An antibody Fv against an archaeal Trm112 family protein

Target, the Trm112 family protein: MCKLKYRLMDILACPMCRNFPLRLIVFSRDSRYSVKETMRCELYCSYHDGLIEQLKETNCKECYSFEITDGLLICQRCGRWYAIIDEIPIMLPDNFRDRKREREFVERWGDKIPPEILKTLSME

Starting Fv, heavy and light variable domains: VH: QVQLQQSRAELARPGASVKMSCKASGYDFDAYMMQWVKQRPGQALEWIGYIFLNIDMKKNNQKFKDKATLTADKSSSTAYMQLSSLTSDDSAVYYCARYADEKDYWGQGTTLTVSS VL: DIVLTQSPAILSVTPGDSVSLSCRASQSVRNNLHWYQQRSHESPRLLITYTSTLASGIPSRFSGNGSGTDFTLNINSVETEDFGMYFCQQTYKSPRTFGGGTKLEIK

Computed backbone of the complex, before any changes:
Amino acid sequence: MCKLKYRLMDILACPMCRNFPLRLIVFSRDSRYSVKETMRCELYCSYHDGLIEQLKETNCKECYSFEITDGLLICQRCGRWYAIIDEIPIMLPDNFRDRKREREFVERWGDKIPPEILKTLSME
Amino acid sequence: QVQLQQSRAELARPGASVKMSCKASGYDFDAYMMQWVKQRPGQALEWIGYIFLNIDMKKNNQKFKDKATLTADKSSSTAYMQLSSLTSDDSAVYYCARYADEKDYWGQGTTLTVSS
Amino acid sequence: DIVLTQSPAILSVTPGDSVSLSCRASQSVRNNLHWYQQRSHESPRLLITYTSTLASGIPSRFSGNGSGTDFTLNINSVETEDFGMYFCQQTYKSPRTFGGGTKLEIK
């Protein structure tokens, strides 16, 4: 049972332009009762939204208590976005995007999606 | 300030159609989903559907697929709902609403009375 | 369609009481559960969005909690302006649906 943690963002890059890190926006997350072990991020902490070398402290125990169910990943270099649906980052190249699934995602989360991202849906 | 002004109360006969309006002001009309909601006297709210102009999306609740037609006019910042083939079950207050994650705005409601 | 069942249907209280209103969904709606207040002859007003986020301009005596299928609206120290109808709404799955409501009335 892989659960989606904030730490995964420390190893994700844009599938099109390979930019790292991706900007994370969390729409929904679950909490757990206990956290047995944690691992500090190596380069980028998406929970505190900062590079590890620039952060004085990281609250990894609190970070690991959350499981991300839904959200948005944004490549700040090329402007592409990728949905997180049901704990799965949908990291697909452009030619494999499912426009119907993306429209359903917007119906569910549209008021949380930055307007500049919404515009890219209509550029088809 | 954000305001949704709905059209006047309507009185109609069974079988007729009515078209009601919701004029928006104080915000970028295209940028937000506009929803329509029905409330019969003393009853719960029912979601009719939405229109979202910026991304050319709209959807009706299947229950209202052949009853309600949602349209909008960008130039006048006005959303419209047409109800067709009216019956007494269509007698209700109809609201338009702009939904956001921290703030909502509702019109004052348009009362439709269908009587034979 | 996802059915939202609210309980109790009617809640009679004295100003100053603290109360909890229940909303149960027929299947998981994640955190996509919202609470509205509707006073007599008025349009609905958003109180709580996404389970626990207080809407803009809403007093802190209102709070929400829950997840998945079981949700609660709390009103700490009811005030006279709080009497009226309360509805929950889910926006997780189309069609969006509302609960049947809880009437909060003065005892």

Numbering is sequential along each chain. Binder residues are marked heavy or light, and unmarked residues are the target's. All structures and binding outcomes here are computed predictions, not measurements.

The site is largely helical, with a charged stretch from Arg103 to Lys112 and the nonpolar Leu118 nearby. The heavy chain reaches Glu107, Asp111, Lys112 and Leu118, while the light chain covers Arg108 and Trp109 and forms salt bridges from light Arg30 to Asp70 and Asp86. Each design is compared with its parent, the best design so far.

Design 1 combines heavy Tyr50→Thr, heavy Asp101→Asn and light Tyr92→Gly. The tyrosines lie against Glu107 and Arg108 respectively, and the aspartate pairs with Lys112. The predicted interaction is greatly weakened. No reliable pose emerges; losing two rings and a salt bridge together may remove too much.

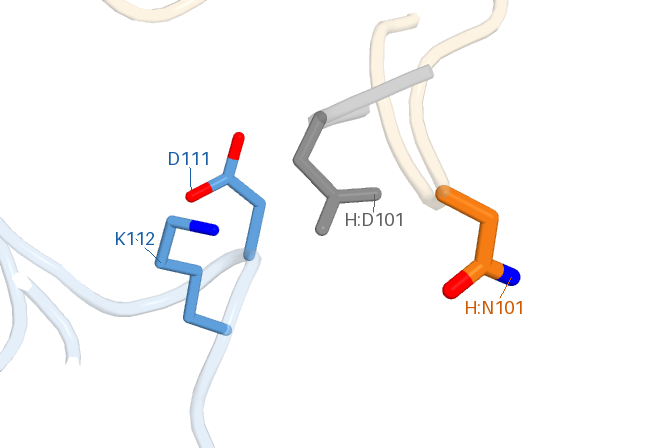
Heavy Asp101→Asn near Asp111 and Lys112, overlaid on the parent's pose, with the old side chain gray, the new one orange and target residues blue. These views use one predicted model apiece and draw its polar contacts as dashes; the description keeps to bonds found in a majority of the models.

Design 2 makes light Asn31→Arg and light Tyr92→Met. The asparagine hydrogen-bonds to the Phe27 backbone; the tyrosine rests on Arg108 and bonds to it through its own backbone. The modelled interface is about as good as the parent's, which stays. The arginine only grazes Ser28 and Arg29, while methionine keeps both Arg108 contacts, suggesting that a ring is dispensable there.

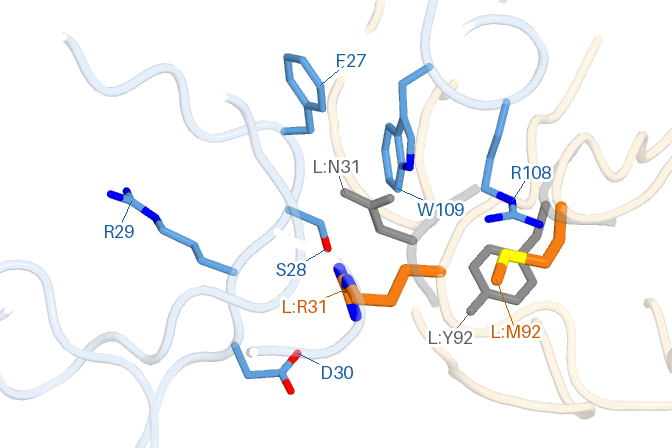
Light Asn31→Arg and Tyr92→Met with Phe27, Ser28, Arg29, Arg108 and Trp109.

Design 3 pairs light Tyr92→Lys, at Arg108, with light Arg96→Lys, where arginine hydrogen-bonds to the Glu107 backbone. Much weaker binding is expected. The pose is uncertain, but one lysine may be repelled by Arg108 and the other may miss the backbone bond.

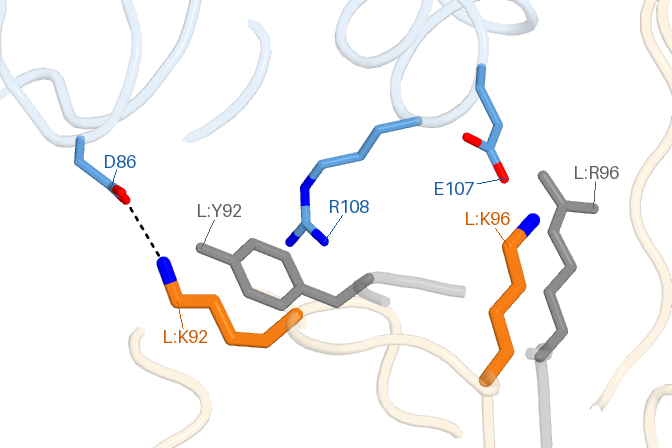
Light Tyr92→Lys and Arg96→Lys with Asp86, Glu107 and Arg108.

Design 4 carries heavy Tyr99→Phe in CDR-H3 and light Tyr92→Leu, replacing rings that touch Asp111 and Arg108 respectively. Together they hinder predicted binding. Without a dependable pose, the cause remains open.

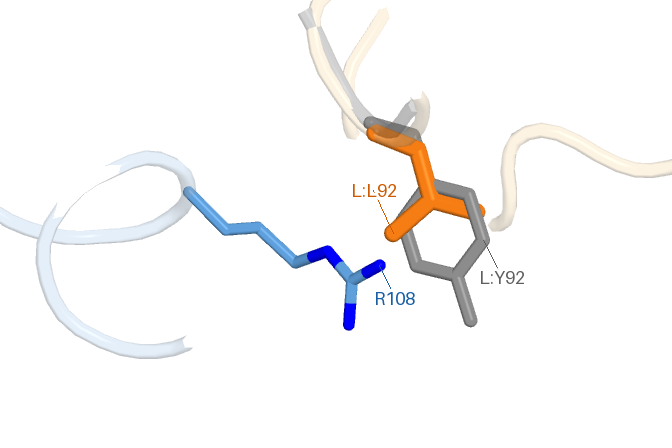
Light Tyr92→Leu beside Arg108, overlaid on the parent's pose.

Design 5 makes light Tyr50→Gly and light Tyr92→Glu. The first tyrosine spans Trp109, Asp111 and Lys112; the second covers Arg108. The computed interaction is greatly weakened, and the model finds no convincing placement. Glycine plausibly leaves a gap that any attraction between glutamate and Arg108 cannot offset.

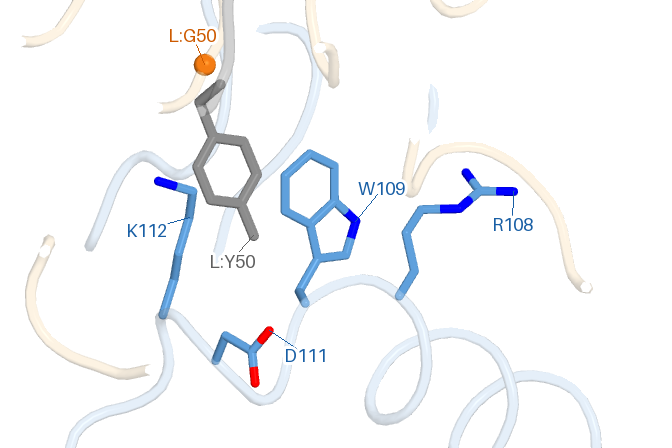
Light Tyr50→Gly with Arg108, Trp109, Asp111 and Lys112.

Design 6 combines heavy Met33→Lys, Tyr50→His and Tyr99→Asn. The methionine skims Glu107, and the tyrosines contact Glu107 and Asp111 respectively. The predicted interface is worse than the parent's. Lysine bonds to the Glu107 backbone and pairs with Asp111, and histidine stays against Glu107, but asparagine hardly reaches Asp111. Light Arg96 loses its Glu107 backbone bond, so the lysine may merely displace an existing partner.

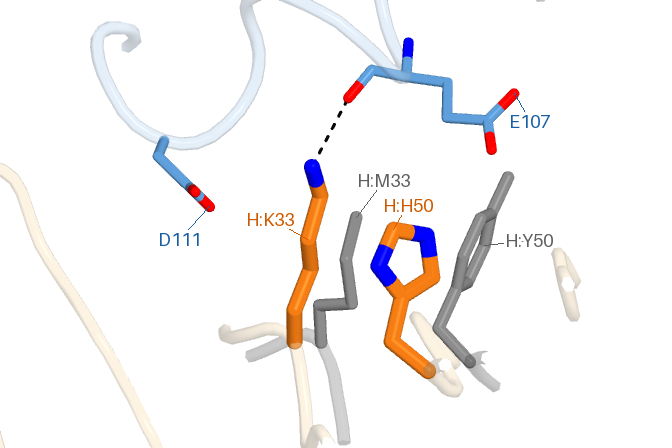
Heavy Met33→Lys and Tyr50→His with Glu107 and Asp111.

Design 7 makes heavy Ile55→Gln and Ala100→Lys. The isoleucine, in CDR-H2, touches Val106 and Leu118 and bonds to Arg103 through its backbone; the alanine brushes Asp111. Binding is expected to be on par with the parent. Glutamine contacts Leu118 and bonds to its backbone, heavy Asp56 takes over the Arg103 bond, and lysine finds no lasting partner. The exchanges seem to cancel.

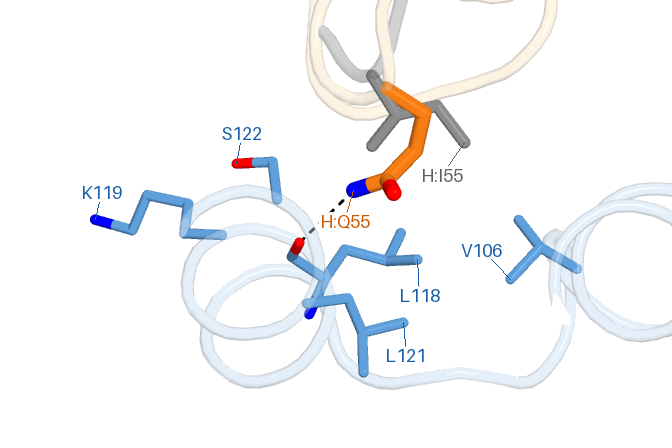
Heavy Ile55→Gln with Val106, Leu118, Lys119, Leu121 and Ser122.

Design 8 pairs heavy Ile55→Leu, at Val106 and Leu118, with light Tyr92→Met, at Arg108. The pair is binding-neutral in the prediction, so the starting Fv remains the parent. Methionine again holds Arg108. Leucine keeps the Arg103 bond but shifts to Met123, apparently trading one nonpolar contact for another.

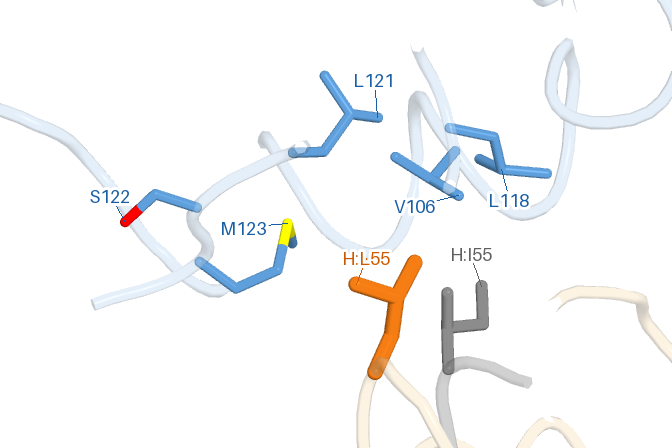
Heavy Ile55→Leu with Val106, Leu118, Leu121, Ser122 and Met123.

Design 9 makes heavy Tyr99→His and Ala100→His, where tyrosine lies against Asp111 and alanine scarcely meets it. The predicted interaction is strengthened, and this becomes the parent. Heavy His99 makes little contact, but heavy His100 sits against Asp111 and Pro115 and hydrogen-bonds to the Ile113 backbone. Its compact polar ring probably suits that spot, though neither substitution is tested alone. Heavy Ala31 also gains contact with Lys119, heavy Asn54 with the Leu118 backbone, and heavy Ile55 with Met123.

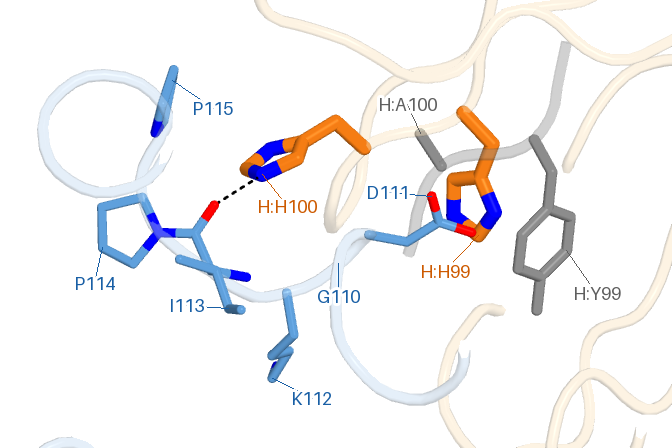
Heavy Tyr99→His and Ala100→His with Asp111, Lys112, Ile113 and Pro115.

Design 10 makes heavy Ala31→Leu in CDR-H1 and heavy Ile55→Phe. In this parent, the alanine touches Lys119 and the isoleucine touches Val106 and Met123. The modelled interface is better, and both substitutions carry forward. Leucine reaches Leu118 and Lys119, while phenylalanine spans Val106, Leu118, Leu121 and Met123. Heavy Phe52 moves from Leu118 to Val106. Fuller burial of this nonpolar patch likely outweighs two losses, the heavy Asp28 salt bridge to Lys119 and the heavy Tyr32 contact with Pro115.

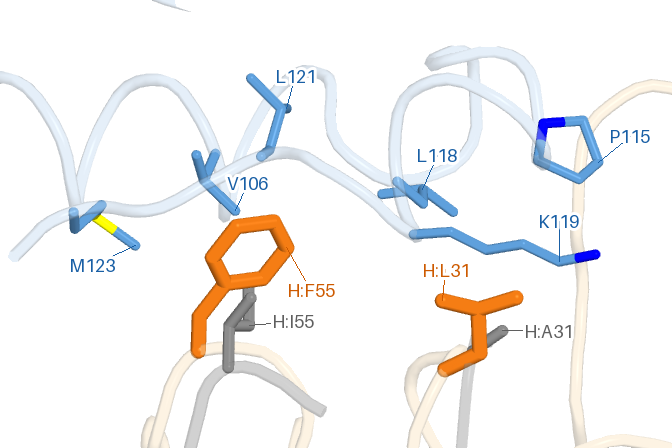
Heavy Ala31→Leu and Ile55→Phe with Val106, Leu118, Lys119, Leu121 and Met123.

Design 11 combines heavy Asn54→His, heavy Asp101→Gln and light Asn31→Ile. Heavy Asn54 bonds to the Leu118 backbone. The aspartate pairs with Lys112 and shares a backbone hydrogen bond with Asp111. Light Asn31 bonds to the Phe27 backbone and touches Ser28 and Trp109. Stronger binding is expected, making this the parent. Histidine bonds to the backbones of both Leu118 and Leu121 and rests against Leu118 and Lys119. Glutamine keeps the Asp111 bond and lies along Lys112, while isoleucine retains Ser28 and Trp109. Heavy Tyr32 regains Pro115, and heavy Phe55 adds Ser122. The closer fit around Leu118 may matter more than the lost salt bridge.

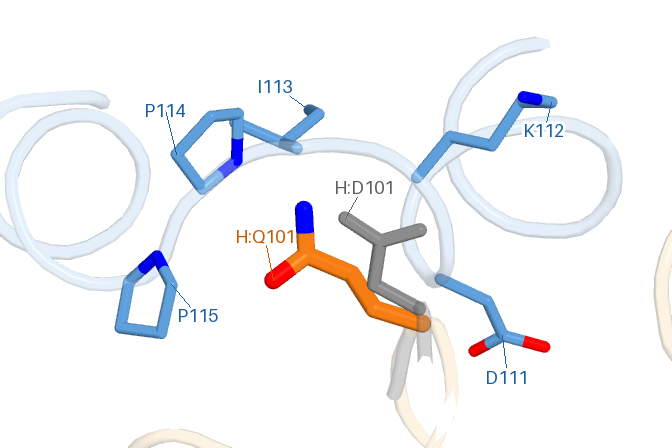
Heavy Asp101→Gln with Asp111, Lys112, Ile113 and Pro115.

Design 12 makes heavy Phe55→Ile, heavy Gln101→Ile and light Tyr50→Arg. The phenylalanine covers the nonpolar patch, the glutamine meets Asp111 and Lys112, and the tyrosine meets those two and Trp109. The set strongly hinders predicted binding. Heavy Ile55 retains only Val106, and heavy Ile101 touches Asp111 and Lys112 without the backbone bond. Arginine pairs with Asp111 but brings positive charge close to Lys112. Heavy His54 and His100 lose their bonds to Leu121 and Ile113 respectively, suggesting a widespread loosening.

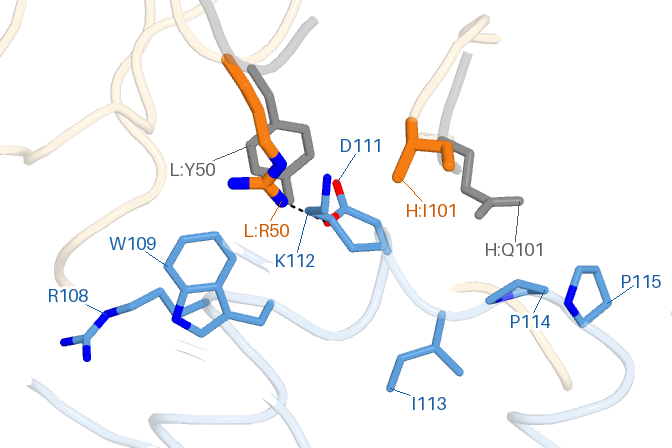
Light Tyr50→Arg and heavy Gln101→Ile with Trp109, Asp111 and Lys112.

Design 13 pairs light Tyr50→His, over Trp109, Asp111 and Lys112, with light Arg96→Tyr, at the Glu107 backbone. The computed interaction is preserved, and the parent stays. Histidine keeps only Lys112. The new tyrosine maintains the backbone bond and leans on Glu107, which gains hydrogen bonds from heavy Tyr50 and light Ser94. These may compensate for the smaller ring.

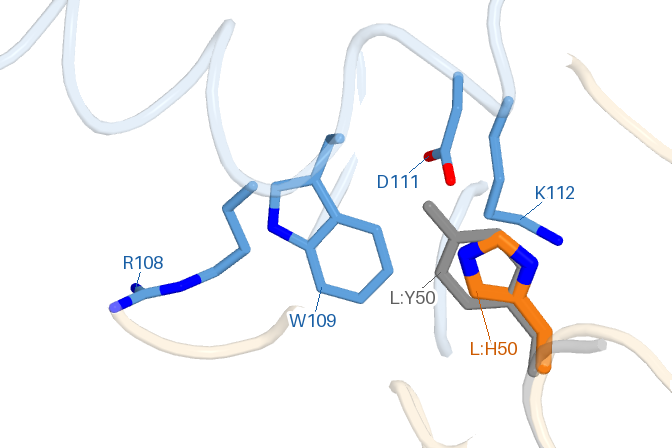
Light Tyr50→His with Arg108, Trp109, Asp111 and Lys112.

Design 14 makes heavy Phe55→Lys on the nonpolar patch, heavy His100→Arg at Asp111, Ile113 and Pro115, and light Tyr92→Arg at Arg108. The predicted interface is worse than the parent's. Lysine bonds to the Leu118 and Leu121 backbones but leaves Val106, while heavy Leu31 and His54 lose contacts with Leu118. Heavy Arg100 adds a Gly110 backbone bond but leaves Asp111. Light Arg92 pairs with Asp70 and Asp86 yet crowds the like-charged Arg108. The new polar bonds apparently cannot repay the lost packing and the repulsion.

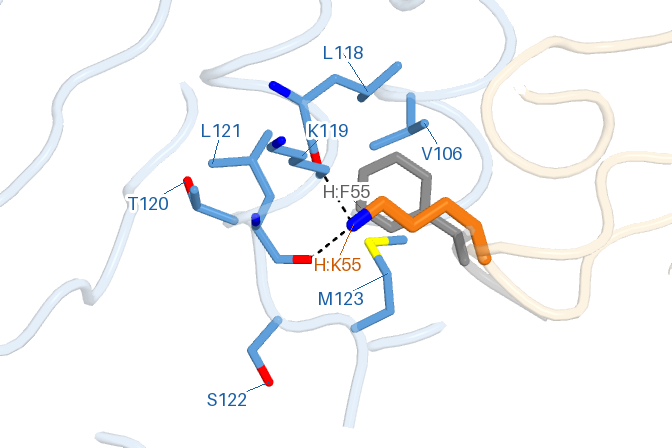
Heavy Phe55→Lys with Val106, Leu118, Leu121 and Met123.

Design 15 makes light Ile31→Ala and Tyr50→His. Both old residues touch Trp109; isoleucine also meets Ser28, and tyrosine meets Asp111 and Lys112. Binding on par with the parent is expected. Alanine has no stable contact, while histidine bonds to Asp111 and touches Lys112, and heavy Tyr50 bonds to Glu107. Light position 31 seems to contribute little, or the new bonds mask its loss.

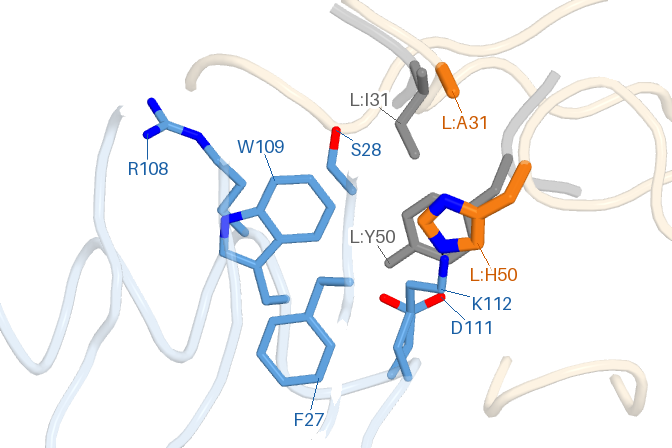
Light Ile31→Ala and Tyr50→His with Ser28, Trp109, Asp111 and Lys112.

The best overall is design 11: VH: QVQLQQSRAELARPGASVKMSCKASGYDFDLYMMQWVKQRPGQALEWIGYIFLHFDMKKNNQKFKDKATLTADKSSSTAYMQLSSLTSDDSAVYYCARHHQEKDYWGQGTTLTVSS VL: DIVLTQSPAILSVTPGDSVSLSCRASQSVRINLHWYQQRSHESPRLLITYTSTLASGIPSRFSGNGSGTDFTLNINSVETEDFGMYFCQQTYKSPRTFGGGTKLEIK

It carries heavy Ala31→Leu, Asn54→His, Ile55→Phe, Tyr99→His, Ala100→His and Asp101→Gln, plus light Asn31→Ile. Its interface is confidently modelled, and its predicted binding is far better than the starting Fv's.

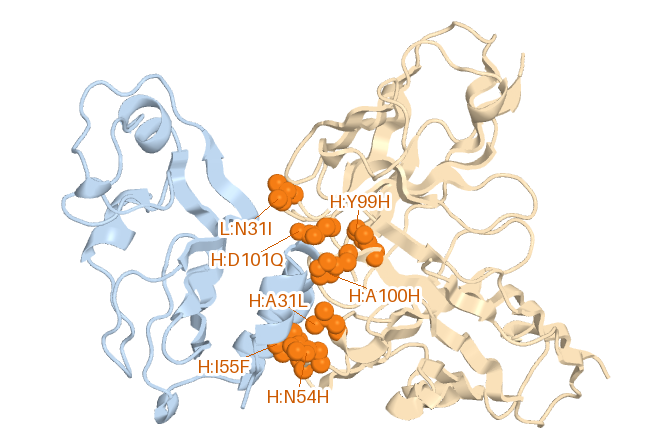
The final complex, with the target pale blue, the binder pale orange and substituted side chains as orange spheres.

Since substitutions always come in groups, individual preferences are inferences. The predictions favor bulky nonpolar cover for Val106, Leu118, Leu121 and Met123, supplied by phenylalanine at heavy 55 with leucine at heavy 31 alongside. They favor histidines at heavy 54 and 100, which both pack and bond to target backbone. Glutamine serves at heavy 101 without a salt bridge to Lys112.

On the light chain, they favor tyrosine or histidine at 50, tyrosine or methionine at 92, and arginine or tyrosine at 96, while 31 is tolerant. The best design also retains heavy Tyr50 and Lys59 at Glu107, and light Arg30 at Asp70 and Asp86. The predictions disfavor stripping interface rings down to glycine, giving up coverage of the nonpolar patch, and placing positive charge beside Arg108 or Lys112, even where it gains a salt bridge.